A tryptophan sits midway along the helix that forms most of this binding site, flanked by leucine, methionine and isoleucine side chains, with polar loops nearby. The target is a KilA-N domain-containing protein from Pseudomonadota, possibly a single domain of it, and the binder is a helical minibinder of 84 residues. All structures and outcomes here come from computation, and none has been measured experimentally.

Target sequence: MKPLTISSTAIRQDTEGRYCLNDLHRAGMARGTATKHHRPGEFLRRKETQELIAAAAKRCADSRIDPVAIIKGGDAAVQGTFVSRPLVYAYAMWINADFHLDVIEAFDTIQTASLGLWQQMQALIAREVESKVRASFGSHLMLERKREIPSFRHERLSLESQIQPTLLPH

Starting binder sequence: SGNFRLLLIFGIRNAELVIKHPEVHEQFSQNLRMFAEEYRREGYEHVFSPEVAEELIELMRRGNAREFRRVLRELLRAYDREFR

Predicted structure:
């Protein structure tokens, strides 16, 4: 079970881990940030919400857990409209414009920070690739000289022998 | 190298950005191919191969973030087993 708190309100969960929108609505009513027109039923009737539910269901197809459950019968303590975590945030954003902007700005901040780190990482990779290329060229030059030294030695000795015969007694 | 491990960690944590941002997507693909060829040349294809690099790139093209992360996590575990 993963508890979720929005604006200091603890949110009930059902047996599948979905979160109760009615708790958010009640808290919003108590704080004056929500009205009767923000009932969970009103949220669910919106075309935009239905499109979001379809998108969420697509992403959760393997889990086979419906992103929405409406529990009307039984004990009052378990009744309510229960939704997956993304839909909790969507509801909170619908009823509270300031929270909506906060979420958007938080996402933009995270995205901007991630792009900055990506650029630093690419710069590091580029510097290390350049360093490896330089080291490889240096290694090739050393090997090339190593192969050439015996040839230079032979040529020098040959010249010495041709010069020295005129300096040796017979 | 440590930069391959860093690439894996970035991809796991930022899979949606990597898949959806055109410049990051292309650069990530280039990095995958570069590291796969490096590992092939150095005898580490069992850790990361060109075939796995192309599998990841196809997952990025299809937008399959779940499988993309899963494969990256497997590679991170393989890397750590080999080099840690």
């Amino acid at each position: 079970m993963k508890p979720l708190t929005i604006s200091s309100t603890a949110i009930r969960q059902d047996t599948e881990g979905r979160y109760c929108l009615n708790d958010l609505h009640r808290a919003g009513m108590a704080r004056g940030t929500a009205t009767k027109h923000h009932r969970p039923g009103e949220f669910l009737r919106r075309k935009e919400t239905q499109e979001l539910i379809a998108a969420a269901a697509k992403r959760c197809a393997d889990s086979r857990i419906d992103p929405v459950a409406i529990i009307k019968g039984g004990d009052a303590a378990v009744q309510g409209t229960f939704v997956s975590r993304p839909l909790v945030y969507a509801y909170a954003m619908w009823i509270n414009a300031d929270f909506h902007l906060d979420v958007i700005e938080a996402f933009d901040t995270i995205q901007t920070a991630s792009l900055g780190l990506w650029q630093q990482m690419q710069a590091l990779i580029a510097r290390e690739v350049e360093s490896k290329v330089r080291a490889s060229f240096g290694s090739h030059l050393m090997l090339e000289r190593k192969r050439e030294i015996p040839s230079f030695r032979h040529e020098r000795l040959s010249l010495e022998s041709q010069i020295q015969p005129t300096l040796l007694p017979h | 190298s440590g930069n391959f491990r860093l690439l894996l960690i970035f991809g796991i944590r930022n899979a949606e950005l990597v898949i959806k941002h055109p410049e990051v997507h292309e650069q990530f693909s280039q990095n995958l191919r570069m590291f796969a060829e490096e590992y092939r040349r150095e005898g580490y294809e069992h850790v990361f191969s060109p075939e796995v690099a192309e599998e990841l790139i196809e997952l990025m093209r299809r937008g399959n973030a779940r499988e993309f992360r899963r494969v990256l996590r497997e590679l991170l575990r393989a890397y750590d087993r080999e080099f840690r």

The binder's first two helices initially lie against the target helix bearing that tryptophan, Trp118, while its fourth helix reaches a target loop at Asp62. Each variant alters the binder alone and is compared with the current lead, at first the starting design.

## Variant 1: positions 7, 10 and 66

Leu7→Phe, Phe10→Asn and Arg66→Asp are together predicted to destabilize the complex greatly. In the current lead, Leu7 rests on the target's Trp118, Phe10 covers its Ser114, Trp118 and Met121, and Arg66 forms a salt bridge with its Asp62. The variant cannot be placed reliably on the target. Losing an aromatic ring and reversing a paired charge are both plausible causes.

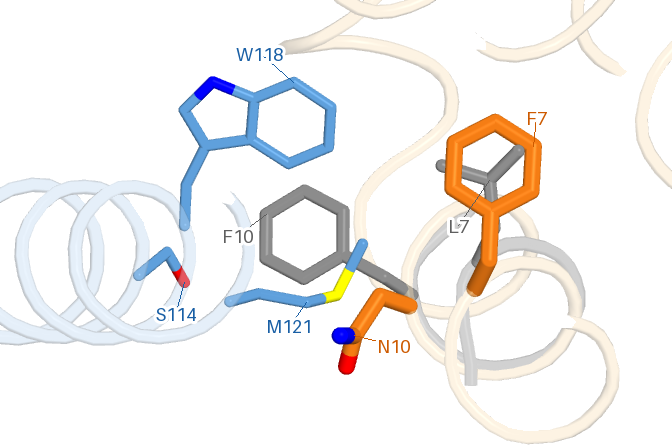
Phe10→Asn and Leu7→Phe, overlaid on the earlier pose near target Ser114, Trp118 and Met121, with old side chains gray, new ones orange and target residues blue. Only one of the repeated predictions is pictured each time, with dashes for its possible hydrogen bonds; the text follows the consensus of the predictions, so the two can differ.

## Variant 2: positions 10, 27 and 28

Phe10→Tyr, Gln27→Glu and Phe28→Ile bring a large predicted loss. All three original residues lie against the target's Trp118, and Gln27 also hydrogen-bonds to it. No dependable binding mode emerges. An added hydroxyl and a smaller, branched side chain may disturb the nonpolar enclosure of the tryptophan, but the effects cannot be separated.

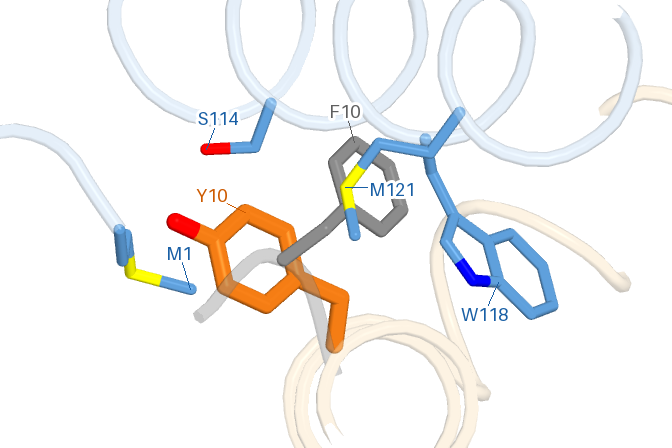
Phe10→Tyr beside target Met1, Ser114, Trp118 and Met121.

## Variant 3: positions 3 and 13

Asn3→Ser with Arg13→Gln is predicted to strengthen binding greatly. Ser3 keeps the hydrogen bond to the target's Glu128 but gives up asparagine's packing on Leu124 and Ile125. Gln13 meets the target's Met1, where arginine had no steady partner.

The binder also shifts. Its Arg66 now lies against the target's Glu16 and Ile65 and hydrogen-bonds to the backbone of target Arg64. Its Lys20 escapes the like charge of target Arg59, although its Leu6 leaves target Met121. The gain may reflect this reseating, and neither change can be credited alone. Both enter the current lead.

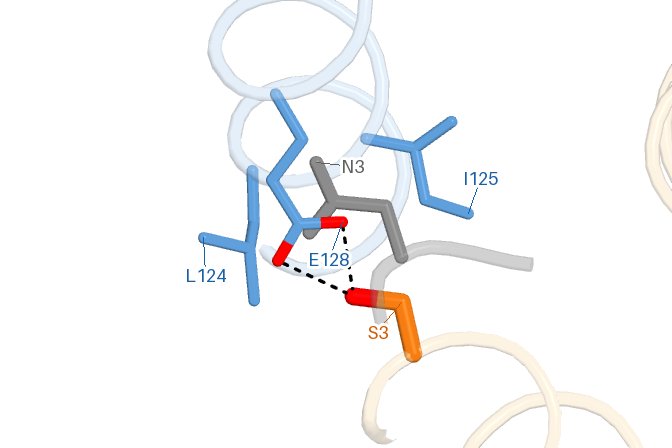
Asn3→Ser beside target Leu124, Ile125 and Glu128.

## Variant 4: positions 7, 20 and 27

By the score, the combination of Leu7→Pro, Lys20→Ser and Gln27→Ser is far inferior. Ser27 preserves the contacts with the target's Trp118, and position 20 has no lasting partner in either form. Pro7, however, abandons the tryptophan for target Ile125, and the binder moves, costing Arg66 its new loop contacts. Proline lacks the amide hydrogen needed for helical hydrogen bonding, which makes it the likeliest cause.

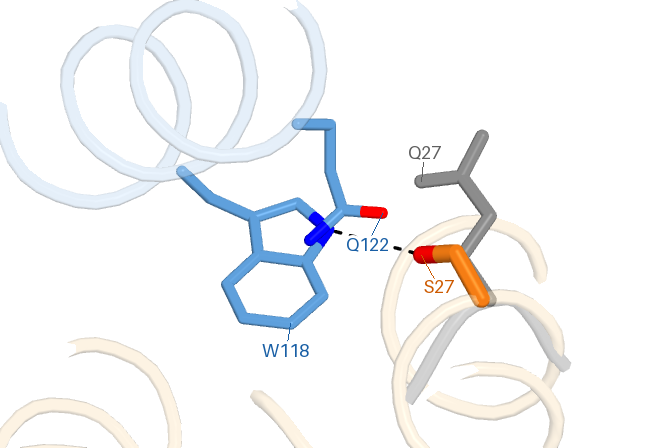
Gln27→Ser near target Trp118 and Gln122, with the old binder overlaid on the new pose.

## Variant 5: position 17

Leu17→Tyr alone is predicted to weaken binding sharply. Leucine fits against the target's Gln111 and Leu115, whereas tyrosine keeps Gln111 but trades Leu115 for Ser114. The binder shifts, and its Phe10 loses Ser114. New contacts farther along the target, at Leu159 and Glu160, do not compensate. The long, rigid ring seems to fit poorly where leucine meets leucine.

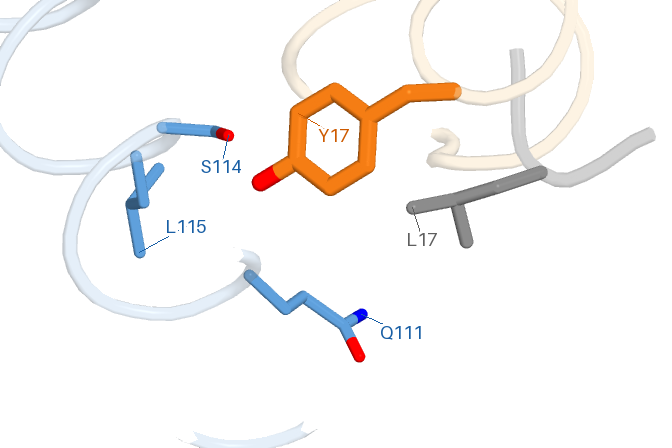
Leu17→Tyr beside target Gln111, Ser114 and Leu115.

## Variant 6: positions 10, 14 and 17

A large predicted loss follows from Phe10→His, Asn14→Tyr and Leu17→Tyr, and the binder's placement becomes uncertain. These changes fall on successive turns of the first helix. They put a more polar ring where phenylalanine covered the target's Trp118 and Met121, and replace the asparagine that hydrogen-bonded to its Ser114. Since Tyr17 is already costly alone, little can be concluded about the other two.

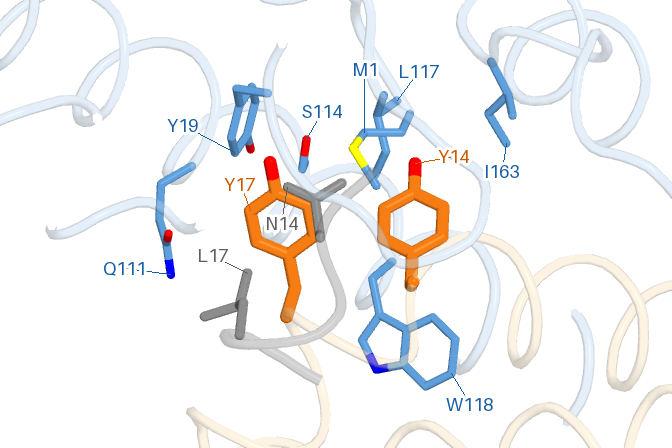
Leu17→Tyr and Asn14→Tyr among target residues including Gln111, Ser114, Leu117 and Trp118.

## Variant 7: position 65

Ala65→Val is predicted to stabilize the complex. Alanine, in the fourth helix, only grazes the target's Ser63. Valine packs against both Ser63 and Ile65 of that loop and forms a backbone hydrogen bond with Ser63. The binder's Gly63 and Arg66 gain backbone bonds to the same serine, while Arg66 leaves the isoleucine. A little more nonpolar bulk apparently seats the two backbones together. Val65 joins the current lead.

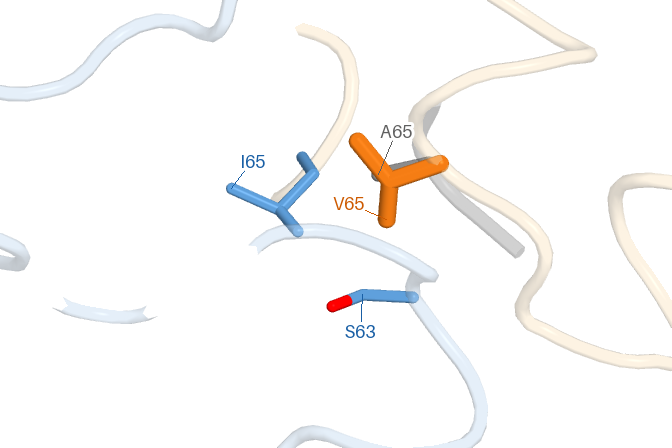
Ala65→Val beside target Ser63 and Ile65.

## Variant 8: positions 65 and 66

The variant carrying Val65→Leu and Arg66→Ile is inferior by the score. Leu65 touches the target's Ile65 but no longer its Ser63. Ile66 packs along the loop, yet cannot replace arginine's salt bridge with target Glu16. The backbone bonds from binder positions 63, 65 and 66 to target Ser63 all disappear, suggesting that nonpolar packing alone serves this loop less well.

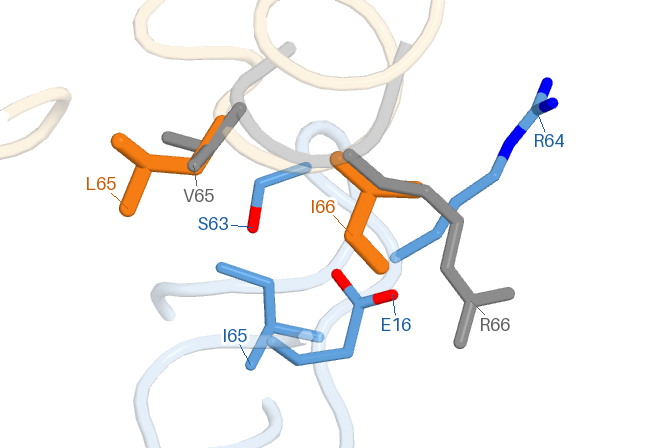
Arg66→Ile and Val65→Leu beside target Glu16, Ser63, Arg64 and Ile65.

## Variant 9: positions 13 and 17

Gln13→Lys with Leu17→Ile is predicted to destabilize the complex severely. Lysine forfeits glutamine's light contact with the target's Met1. Isoleucine, which branches closer to the backbone than leucine, retains target Gln111 but misses Leu115, as tyrosine did. The binder's Gly63 and Val65 also lose their backbone bonds to target Ser63. The repeated loss of Leu115 is suggestive, although Lys13 may contribute.

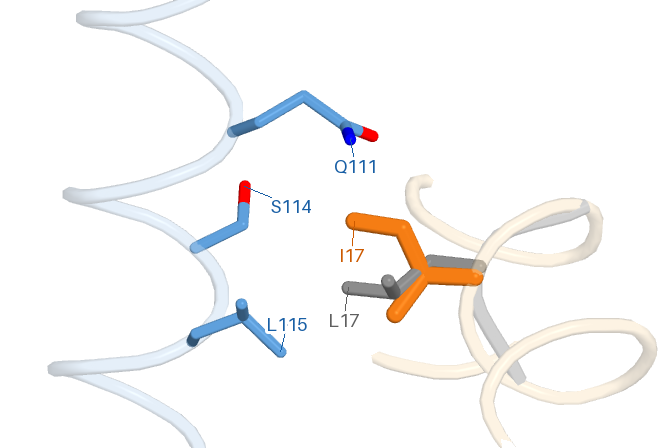
Leu17→Ile near target Gln111, Ser114 and Leu115, with the old binder overlaid on the new pose.

## Variant 10: positions 69 and 73

Arg69→Leu and Arg73→Lys produce a steep predicted loss. These fourth-helix arginines hydrogen-bond to the target backbone at Glu16 and Thr15, respectively, and neither replacement holds a contact. Leucine has no side-chain donor, while lysine is shorter than arginine and offers fewer bonding geometries. The binder's Gly63 and Val65 lose their bonds to target Ser63 too, so the arginines may steady this whole region.

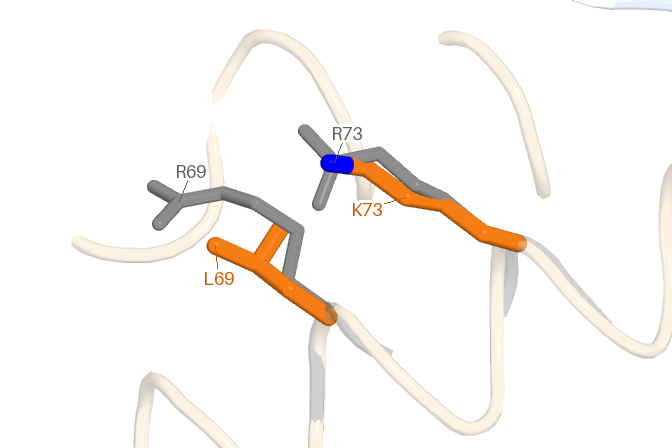
Arg69→Leu and Arg73→Lys, with the old binder overlaid on the new pose and no target residue near enough to draw.

## Variant 11: positions 6, 14 and 35

Together, Leu6→Asn, Asn14→Met and Phe35→Met are predicted to weaken binding greatly. In the current lead, Leu6 touches the target's Met121, Asn14 hydrogen-bonds to its Ser114, and Phe35 lies on its Ile125. The variant has no trustworthy pose. It makes a nonpolar contact polar, makes a polar contact nonpolar and removes a ring, any of which could matter.

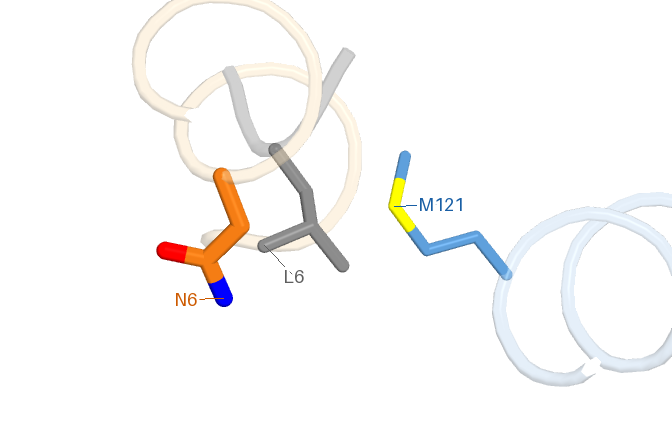
Leu6→Asn near target Met121, with the variant overlaid on the earlier pose.

## Variant 12: positions 4, 9 and 27

Phe4→Leu, Ile9→Leu and Gln27→Glu yield a predicted gain. Positions 4 and 9 have no persistent target contact before or after. Glu27 hydrogen-bonds to and packs against the target's Trp118 as glutamine did, and the binder's Met34 loses contact with target Ile125. These contacts do not explain the gain. Leucine may favor the first helix, or a carboxylate may better accept the indole's hydrogen bond.

All three changes pass into the current lead. Glu27's presence here suggests that the loss in variant 2 owed more to Tyr10 or Ile28.

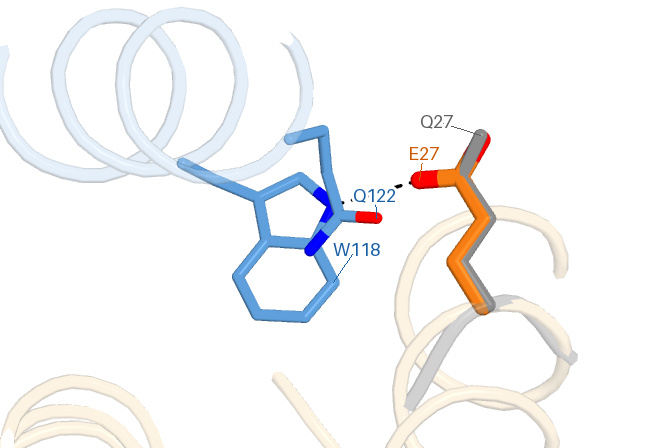
Gln27→Glu beside target Trp118 and Gln122.

## Variant 13: position 63

On its own, Gly63→Asn is far inferior by the score. The glycine, in the loop before the fourth helix, makes a backbone hydrogen bond with the target's Ser63, whereas asparagine makes no sustained contact. Glycine's flexibility and lack of a side chain probably permit this close approach.

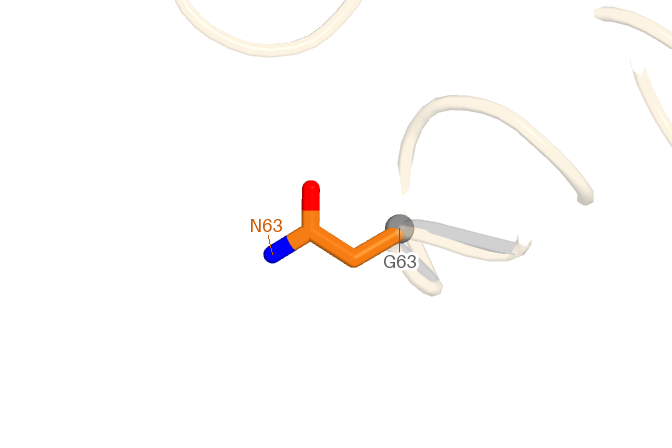
Gly63→Asn, with the old binder overlaid on the new pose and no target residue within drawing distance.

## Variant 14: positions 14 and 38

The predicted loss from Asn14→Tyr with Glu38→His is large. Tyrosine exchanges the hydrogen bond to the target's Ser114 for packing on Ser114 and Trp118, and histidine gives up the salt bridge to its Lys132. The binder shifts, pulling Leu7 off Trp118 and Phe10 off Ser114. The new ring may crowd its neighbors, though the missing charge pair could also be responsible.

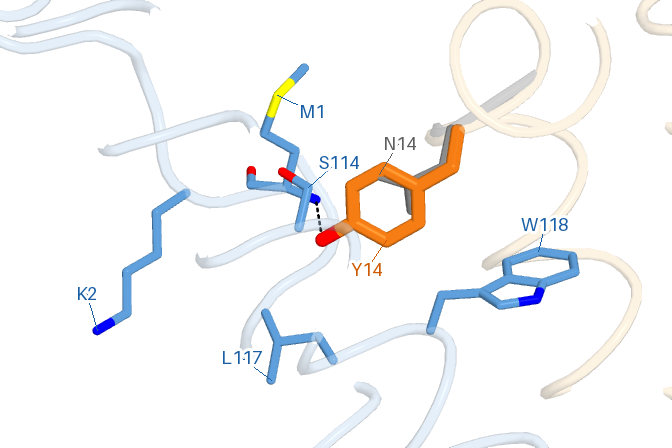
Asn14→Tyr near target Ser114, Leu117 and Trp118, with the old binder overlaid on the new pose.

## Variant 15: positions 24 and 64

Val24→Tyr and Asn64→Tyr are predicted to destabilize the complex substantially. Tyr24 keeps valine's contact with the target's Trp118 and extends onto its Leu115, which the binder's Leu17 loses. Tyr64 lacks asparagine's faint contacts with the target loop, and the binder's Gly63 and Arg66 lose their backbone bonds to target Ser63. Added bulk seems to displace existing contacts, possibly at both positions.

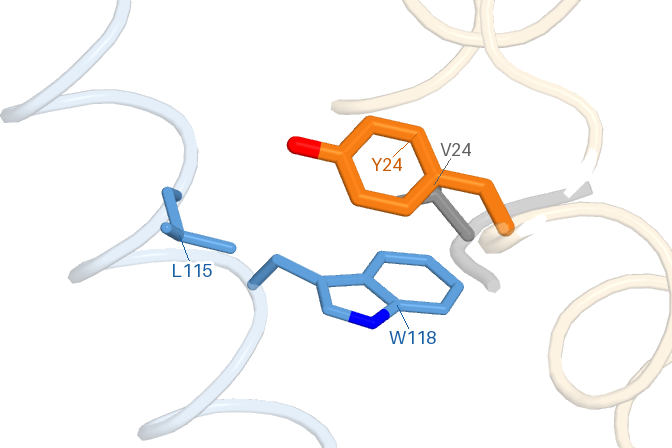
Val24→Tyr beside target Leu115 and Trp118.

## Variant 16: positions 10 and 69

Phe10→Trp with Arg69→Lys is predicted to weaken binding. Trp10 still covers the target's Ser114, Trp118 and Met121 and adds a hydrogen bond to the Ser114 backbone, but loses Met1. Lys69 bonds to the target backbone at both Thr15 and Glu16, where arginine reached only Glu16. The contacts offer no clear explanation, and extra hydrogen bonds evidently do not guarantee a predicted gain.

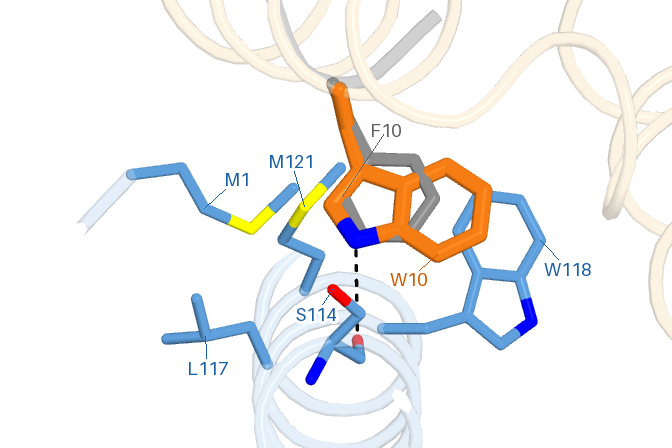
Phe10→Trp beside target Met1, Ser114, Leu117, Trp118 and Met121.

## The resulting design

Variant 12 is the best overall, carrying Asn3→Ser, Phe4→Leu, Ile9→Leu, Arg13→Gln, Gln27→Glu and Ala65→Val. It is far superior to the starting design by the score, and its interface is modelled with confidence.

Final binder sequence: SGSLRLLLLFGIQNAELVIKHPEVHEEFSQNLRMFAEEYRREGYEHVFSPEVAEELIELMRRGNVREFRRVLRELLRAYDREFR

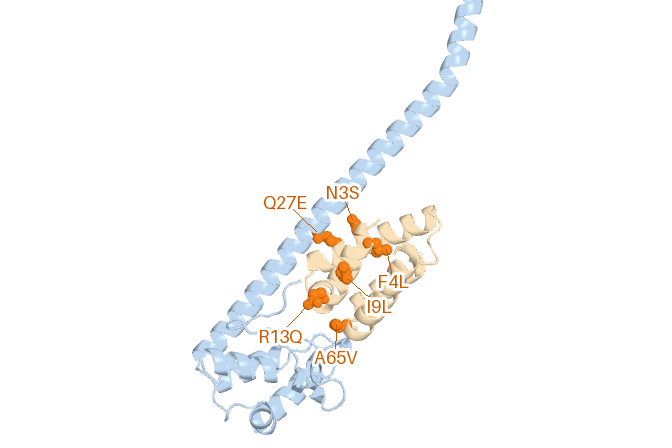
The whole final complex, with the target pale blue, the binder pale orange and side chains that differ from the start as orange spheres.

The predictions favor a close, largely nonpolar enclosure of the target's Trp118 by the binder's Leu7, Phe10, Val24 and Phe28, with a hydrogen-bond acceptor at position 27. Along the same target helix, binder Leu17 fits Leu115 and binder Phe35 covers Ile125. Polar binder residues border these contacts: Ser3, Asn14, Asn31 and Glu38 pair with target Glu128, Ser114, Gln122 and Lys132, respectively, while neutral Gln13 meets target Met1.

At the target's loops, the predictions favor binder glycine at 63 and valine at 65, allowing close approach to Ser63, and binder arginines at 66, 69 and 73 facing Glu16 and the neighboring backbone. They disfavor tyrosine at 17 and asparagine at 63, each tested alone. With less certainty, because the changes came in groups, they also disfavor replacing Phe10, putting proline in the first helix, adding bulky rings at 14, 24 or 64, and removing the charges at 38, 66 or 69.